Side-chain substitutions in a minibinder against a sarcosine oxidase gamma subunit family protein

The target was a sarcosine oxidase subunit gamma family protein from Steroidobacteraceae.

Target sequence: MAEQRIDLDAHPRRAKVRLRLGMSAASEAARLGLPGTLEAKTSAEVTVLSLGPDQWLLVSDQLSSEKLVAMCANQFADVTHHAVDVSAALNCATVQGASTPALLSMGAGVDWSAKCIRTRFAAVAVVAHRHHETSFDIYYDRSLRDYLRQWLDHALRDPLLAHG

Starting binder: MKIKYFKTIKELREYLKGYKGAQITDDGYLYIKELKEWIKIEDFLDKSEQDKEDFYELQEELNR

A model of the two together, with the target as the first chain:
């Protein structure tokens, strides 16, 4: 009896830190322990999401954003970097269920099989983290919550998704 | 890390003619899996809204 489930305010206490490296250090991302393009790395306490050639998002349910920033300062002390707490700027949505692939395709024409995608979904800039083909975390700008709610409500009433 | 820069979406569209499979960001980056290249539109935030929409339409075309 699985149903399609969307929670636009999931993990409200999750810490989120945006990391940017100077381009010479970014070319060494793998040696520095960072995931490559379209990938994510999960450790015991931190998940790192690739956002672009020189940017990552660090998220944690266990560590505070202050701790994440401090970890970045320590780990990247010898390279040009900038780590910013973005926890208050980003909400996390969870999208789970059998209609997830169809719903995601309605919002963007990207390859949703990647572990991590930074893209526009329903004209909203998002970072998507794929757990399974039917289970995603989607980070989006907090100020766009009401718009995204309305878009999703409309999309979920599509008869094709309801049968699907 | 390889990033190829383009000044206009028209130049980028010509470069990508015949390639498939792109990921796009909202800040003018585009990743082409076939080339294993990041691409950046210079001064993307300063582009007109129509130019930004043309960039997003290019992504849709490449994934079709």
């Amino acid at each position: 009896m699985a149903e399609q489930r969307i929670d636009l305010d999931a993990h409200p206490r999750r810490a989120k830190v945006r990391l940017r490296l100077g381009m010479s250090a970014a070319s060494e991302a793998a040696r520095l322990g960072l995931p490559g393009t379209l990938e994510a790395k999960t450790s015991a306490e931190v998940t790192v999401l690739s956002l672009g050639p020189d940017q990552w998002l660090l998220v944690s349910d266990q560590l505070s954003s202050e701790k994440l920033v401090a970890m970045c300062a320590n780990q990247f002390a010898d390279v040009t970097h900038h780590a910013v707490d973005v926890s208050a700027a980003l909400n996390c949505a969870t999208v789970q269920g059998a209609s997830t692939p169809a719903l995601l395709s309605m919002g963007a024409g990207v390859d949703w099989s990647a572990k991590c995608i930074r893209t526009r979904f329903a004209a909203v800039a998002v970072v998507a983290h794929r757990h399974h083909e039917t289970s995603f975390d989607i980070y989006y700008d907090r100020s766009l919550r009401d718009y995204l709610r309305q878009w999703l409500d409309h999309a979920l009433r599509d008869p094709l998704l309801a049968h699907g | 890390m390889k990033i190829k820069y383009f000044k206009t979406i028209k130049e980028l569209r010509e470069y990508l003619k015949g390639y498939k499979g792109a990921q796009i960001t909202d800040d003018g980056y585009l990743y082409i899996k076939e080339l294993k290249e990041w691409i950046k539109i210079e001064d993307f935030l300063d582009k007109s809204e129509q130019d930004k929409e043309d960039f997003y339409e290019l992504q849709e075309e490449l994934n079709r």

All structures and binding outcomes described here came from computation, not experiment.

The first candidate carried I24V, I32L and K47F. Ile24, on the binder's second strand, only grazed target Arg118, Thr119 and Arg120, while Ile32 and Lys47 made no lasting target contact. It ranked better than the starting design and became the template. Val24 rested against Arg120, and binder Gln23 and Gln59 gained hydrogen bonds to the target backbone at Arg118 and Arg120, respectively. The smaller valine may have let the binder settle closer, although the other substitutions could have contributed indirectly.

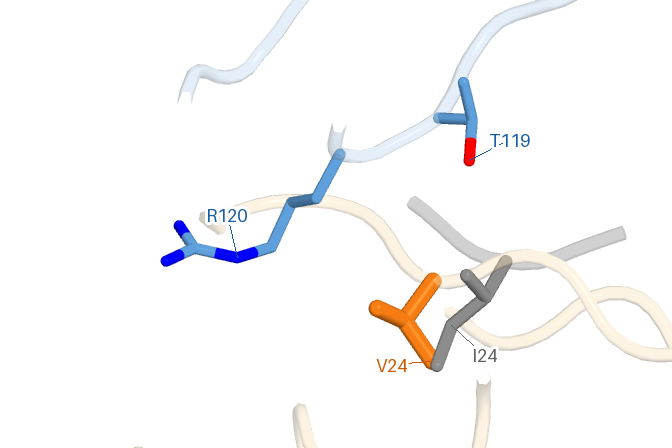
I24V beside target Thr119 and Arg120, with the old side chain gray, the new one orange and target residues blue. Each close-up shows one of several predicted models, with close polar atoms joined by dashes; some don't hold up in repeat predictions, and the text doesn't count them.

D27P and Y56H came next. Loop residue Asp27 had formed a salt bridge with target Arg118, and Tyr56, in the second helix, had lain against target Arg120. Predicted affinity was far lower. His56 still met Arg120, but Pro27 scarcely reached Arg118, and neighboring Asp26 lost its salt bridge too. Proline removes the charge and restricts the backbone, which probably disturbed this acidic loop.

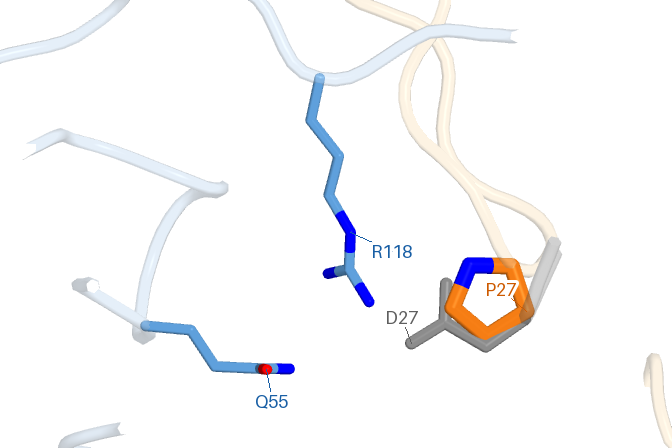
D27P with target Gln55 and Arg118.

Another candidate combined K33R, Y56L and E60R. Loop residue Lys33 had paired with target Asp111, Tyr56 had touched target Arg120, and helical Glu60 had brushed target Ala108 and Gly109. It came out behind in the prediction. Arg33 kept the salt bridge and added contacts, Leu56 still touched Arg120, and Arg60 lay clear of the target. However, binder Gln23 and Asp26 lost their bonds to Arg118, with Asp26 turning to Arg120, which may have outweighed the gains.

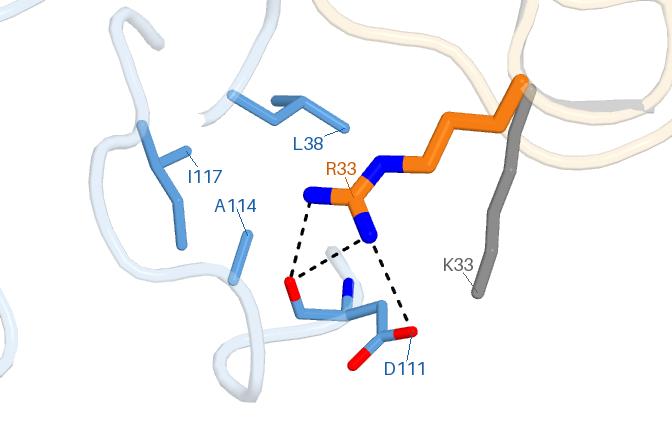
K33R among target Leu38, Asp111, Ala114 and Ile117.

D26L, D27E and E60Q altered both aspartates that paired with target Arg118, along with the peripheral Glu60. The candidate ranked worse. Glu27 preserved its salt bridge, but Leu26 offered only nonpolar contact with target Arg118, Thr119 and Ala125, and binder Gln23 and Gln59 lost their original backbone bonds. Leucine was probably a poor exchange for a charge partner beside arginine.

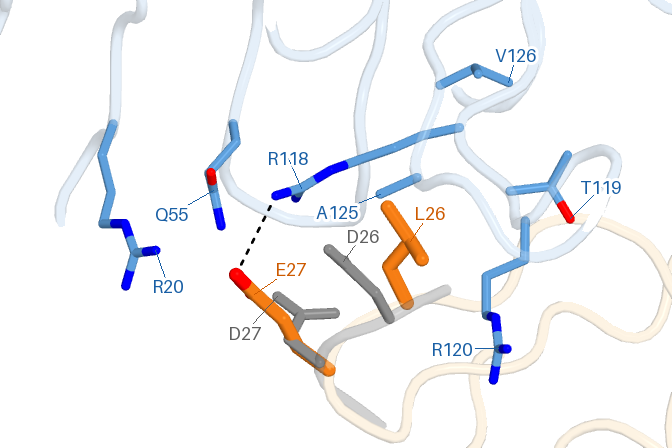
D26L and D27E near target Arg20, Gln55, Arg118 and Ala125, with the old binder superimposed on the new pose.

E53D, Y56K and E60Y all fell in the second helix, where Glu53 had skimmed target Arg120, Tyr56 had leaned on it, and Glu60 had skimmed target Gly109. Together they were predicted to destabilize the complex greatly. None of the new side chains held on to the target. Lysine likely suited position 56 poorly, bringing positive charge toward an arginine.

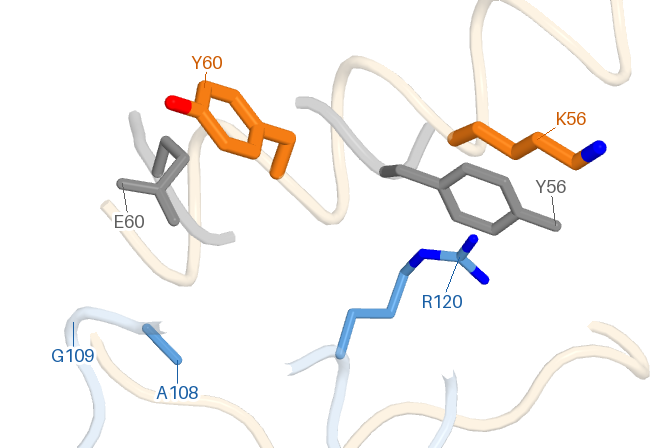
Y56K and E60Y with target Ala108, Gly109 and Arg120.

M1Q and V24T made two nonpolar positions polar. Met1 had touched target Pro53, and Val24 target Arg120. Predicted affinity was lower. Gln1 hydrogen-bonded to target Thr37 and Thr24 to the target backbone at Arg118, while binder Gln23 and Gln59 gave up their original backbone bonds. The new bonds apparently displaced existing ones instead of adding to them.

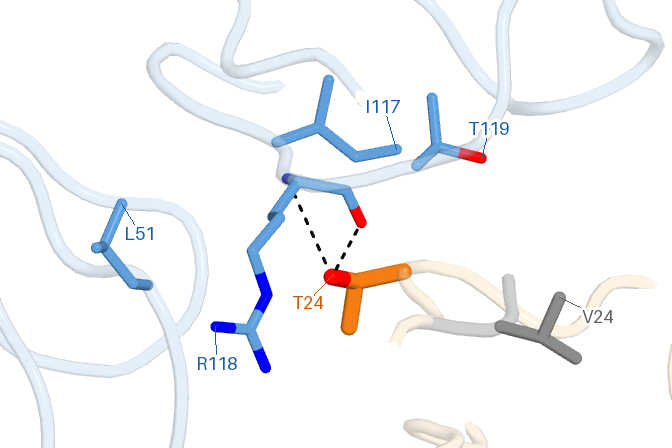
V24T near target Ile117, Arg118 and Thr119, with the old binder superimposed on the new pose.

I3V and Y31F each removed a small group. Ile3 had lain against target Met23 and Pro53, and Tyr31, on the third strand, against target Thr37 and Leu38. This candidate came out ahead in the prediction and became the template. Val3 kept both partners, whereas Phe31 kept only Thr37. The contacts did not explain the gain.

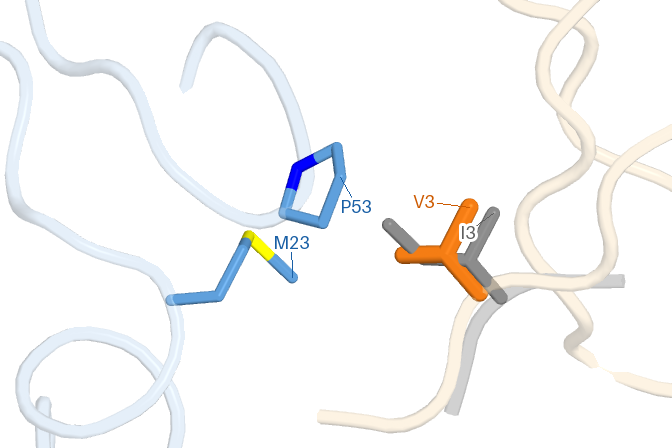
I3V beside target Met23 and Pro53.

V24M, Y29W and E60D followed. Val24 had met target Arg120, Tyr29 on the third strand had covered target Pro53, and Glu60 had been marginal. The candidate ranked far worse. Trp29 stayed on Pro53, but binder Val3 lost it, Met24 made only glancing contacts, and binder Gln59 lost its bond to Arg120. The bulkier side chains may have crowded their neighbors.

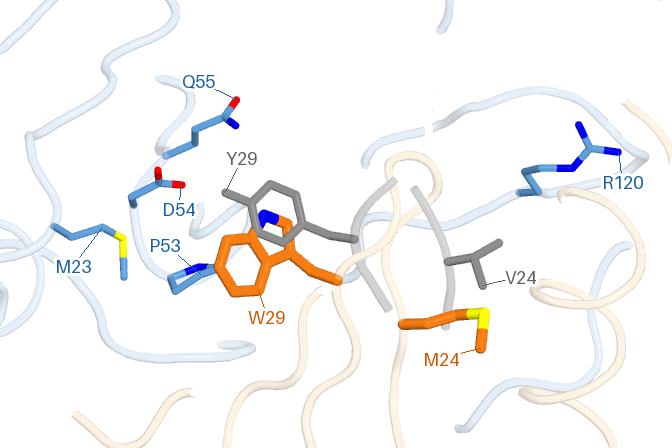
Y29W and V24M with target Met23, Pro53, Gln55 and Arg120.

Q23D, F31W and N63L replaced the strand glutamine bonded to the target backbone at Arg118, the ring on target Thr37, and the helical asparagine against target Gly109. The result fell far behind in the prediction. Trp31 added target Leu38 and Leu63 added target Val110, but Asp23 lay against target Val110 and Ile117 without the hydrogen bond. Placing a carboxylate on nonpolar groups was a likely cost.

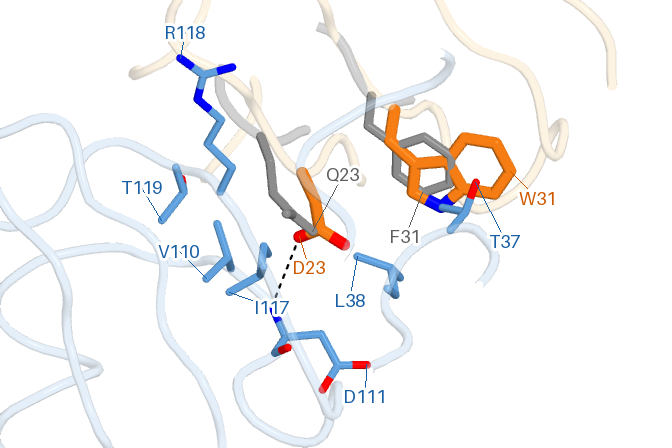
Q23D and F31W near target Thr37, Leu38, Val110, Ile117 and Arg118.

Q23D was also combined with Y29I and Q59V. Gln23 had bonded to target Arg118 and Tyr29 had covered target Pro53, while helical Gln59 had touched target Val110 and hydrogen-bonded to Thr119 and the Arg120 backbone. This candidate ranked far worse, and its placement was too uncertain to read contacts from. Losing both glutamine amides plausibly removed much of what positioned the binder.

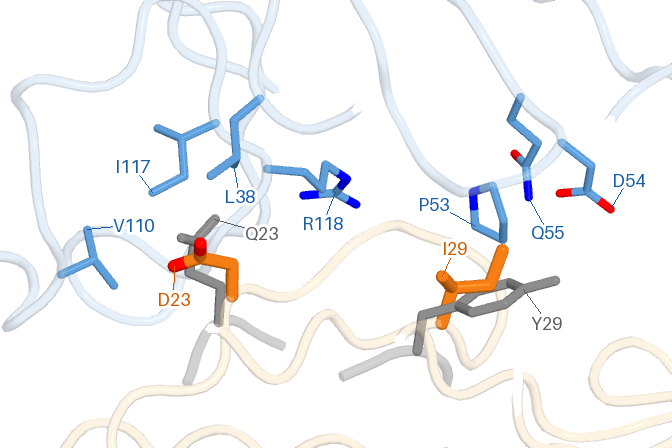
Q23D and Y29I with target Pro53, Val110, Ile117 and Arg118.

D26Q, Y56W and Q59L changed the partners of target Arg118, of Arg120, and of the Thr119–Arg120 segment, respectively. Predicted affinity dropped sharply. Gln26 kept target Ala125 but had no salt bridge, Trp56 spread over Thr119 and Arg120, and Leu59 retained only target Val110. Extra nonpolar surface apparently could not replace the lost polar bonds.

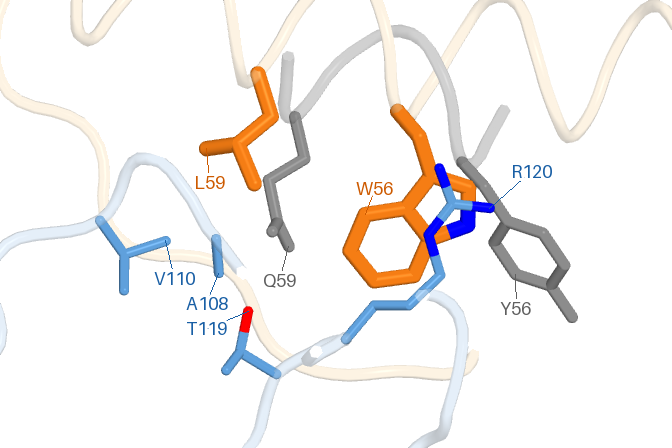
Q59L and Y56W near target Val110, Thr119 and Arg120.

In M1Y, Q23F and Y56Q, the outgoing residues had contacted target Pro53, the Arg118 backbone and Arg120, respectively. The set was predicted to be strongly destabilizing, and no reliable binding geometry emerged. Phenylalanine cannot reproduce the side-chain hydrogen bond of Gln23, which offered one possible cause.

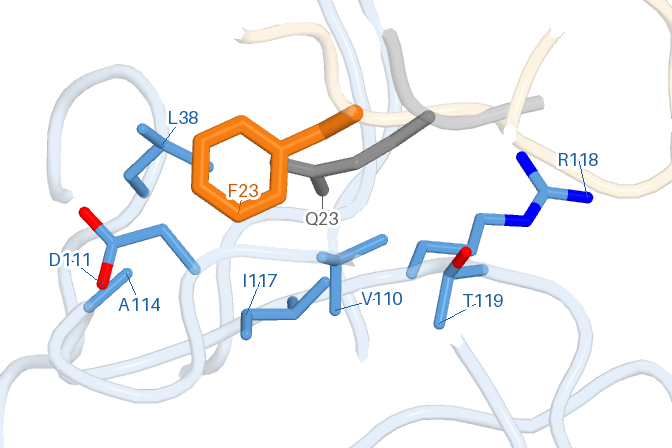
Q23F among target Leu38, Val110, Ile117 and Arg118.

M1A, D26N and D27E were tested together. Met1 had touched target Pro53 and both aspartates had paired with target Arg118, with Asp27 also bonding to target Arg20 and Gln55. The candidate ranked far worse. Ala1 left Pro53, Asn26 touched Arg118 without a salt bridge, and Glu27 lost its hold on the target. Because Glu27 had kept a salt bridge alongside Leu26, its extra length alone probably did not explain this loss.

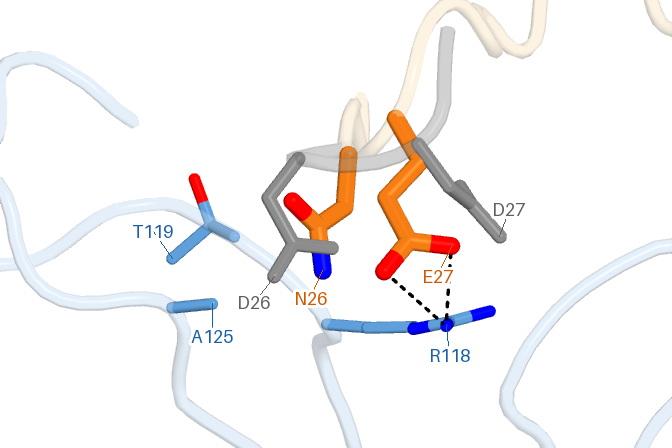
D26N and D27E near target Arg118, Thr119 and Ala125, with the old binder superimposed on the new pose.

V24H, K33R and Y56R replaced the valine and tyrosine against target Arg120 and the lysine paired with target Asp111. The candidate came out far behind in the prediction. His24 bonded to target Thr119 instead, Arg33 touched Asp111 without a salt bridge, and Arg56 sat close to Arg120. Repulsion between these arginines was a likely penalty, consistent with the earlier lysine at position 56.

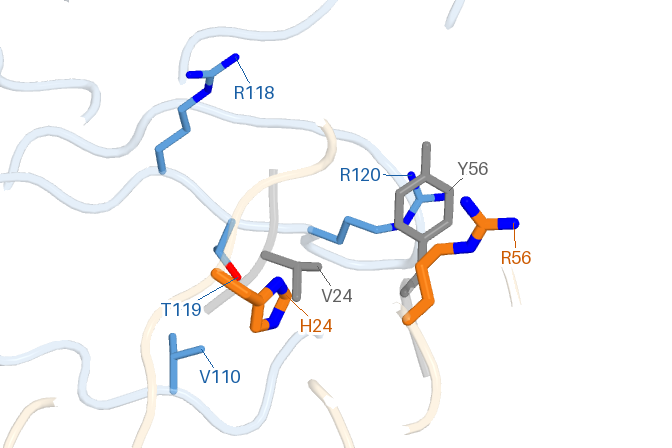
V24H and Y56R with target Val110, Arg118, Thr119 and Arg120.

F31Y, E37Q and L45E restored a hydroxyl to the ring on target Thr37 and changed two residues away from the interface. They were predicted to stabilize the complex, and the candidate became the template. Tyr31 regained target Leu38, while Gln37 and Glu45 stayed off the target. The broader contact may have helped, but tyrosine and phenylalanine had each appeared in an improved candidate, so neither was shown to be superior.

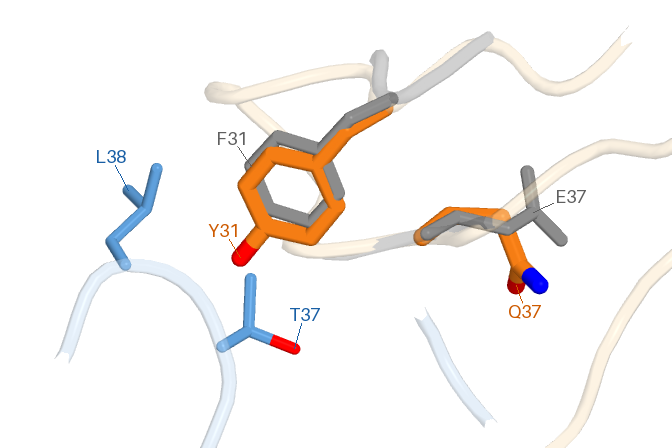
F31Y and E37Q with target Thr37 and Leu38.

Y31N and Y56H exchanged the tyrosines lying against target Thr37 and Leu38 and against target Arg120. Predicted affinity was much lower. Asn31 hardly reached its partners, and although His56 added a hydrogen bond to Arg120, binder Gln23 lost its bond to Arg118. The smaller side chains probably covered these surfaces less well.

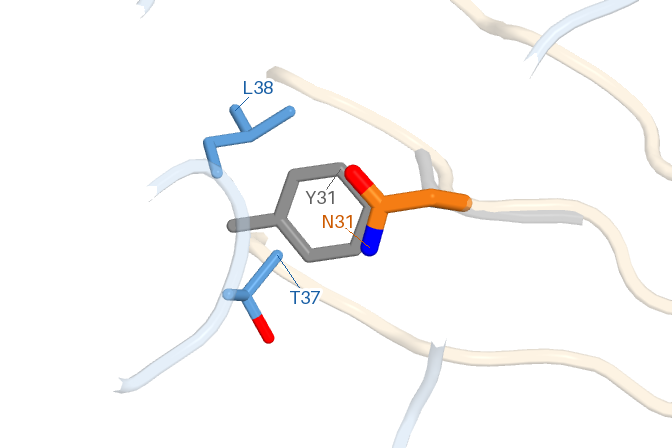
Y31N beside target Thr37 and Leu38.

Q59D and N63L altered the helical residues that bonded to target Thr119 and Arg120 and touched target Gly109, respectively. The pair ranked far worse. Leu63 kept Gly109, but Asp59 lost the hydrogen bonds, and binder Val24 left Arg120. Aspartate is shorter than glutamine and lacks its side-chain hydrogen-bond donor, which likely mattered more than a charge complementary to arginine.

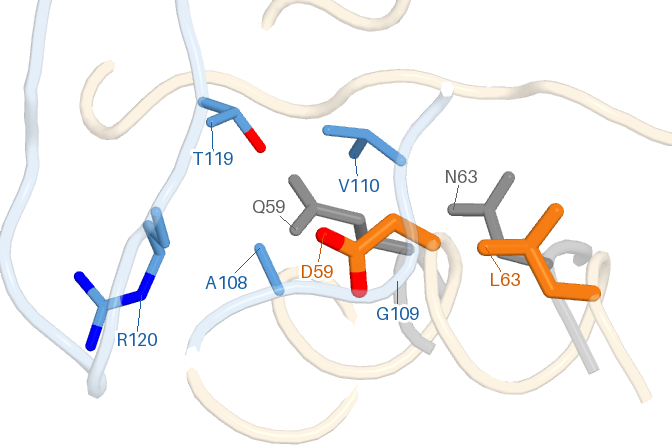
Q59D and N63L near target Gly109, Val110, Thr119 and Arg120.

Q23F, V24K and K33E replaced the residues engaging target Arg118, Arg120 and Asp111, respectively. The candidate fell far behind in the prediction, with no dependable model of the complex. Besides removing a hydrogen bond, the substitutions would have put lysine near arginines and glutamate near aspartate, so repulsion may have contributed.

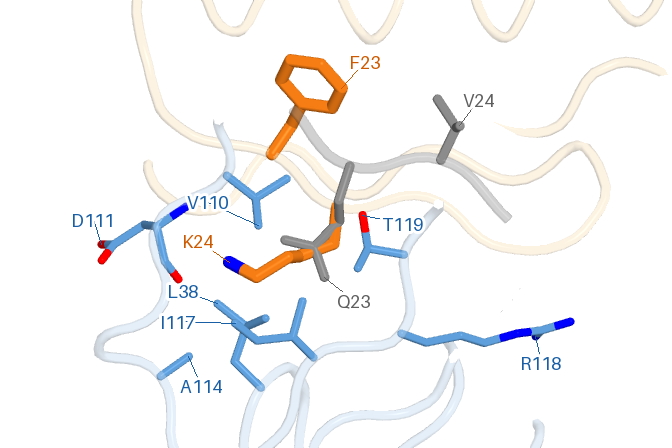
V24K and Q23F near target Val110, Asp111, Ile117 and Arg118, with the variant superimposed on the template's pose.

The best design was the template formed by F31Y, E37Q and L45E. It ranked far better than the start, had a confidently predicted interface, and carried the net substitutions I3V, I24V, I32L, E37Q, L45E and K47F.

Final binder: MKVKYFKTIKELREYLKGYKGAQVTDDGYLYLKELKQWIKIEDFEDFSEQDKEDFYELQEELNR

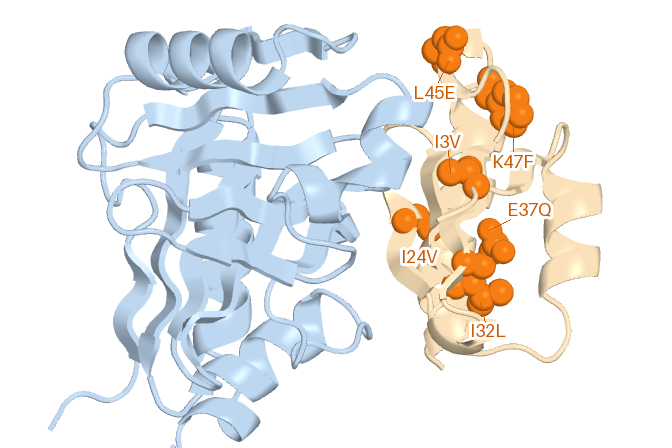
The final complex, with the target pale blue, the binder pale orange and side chains that differ from the start as orange spheres.

Because substitutions came in groups, individual preferences remained inferences. The predictions favored a binder organized around target Arg118 to Arg120, with Gln23 and Gln59 hydrogen-bonding to its backbone, Asp26 and Asp27 pairing with Arg118, and a compact Val24 and aromatic Tyr56 against Arg120. Nearby, binder Lys33 paired with target Asp111, and binder Asn63 met target Gly109. A less polar patch took binder Met1, Val3 and Tyr29 around target Pro53, and tyrosine or phenylalanine at position 31 on target Thr37. Binder Trp38, which was never varied, spanned Thr37 and Pro53.

The predictions disfavored positive charge facing Arg120, neutralizing either loop aspartate, bulky or polar residues at position 24, and replacing Gln23, Gln59 or Tyr56, even when the replacement made new contacts.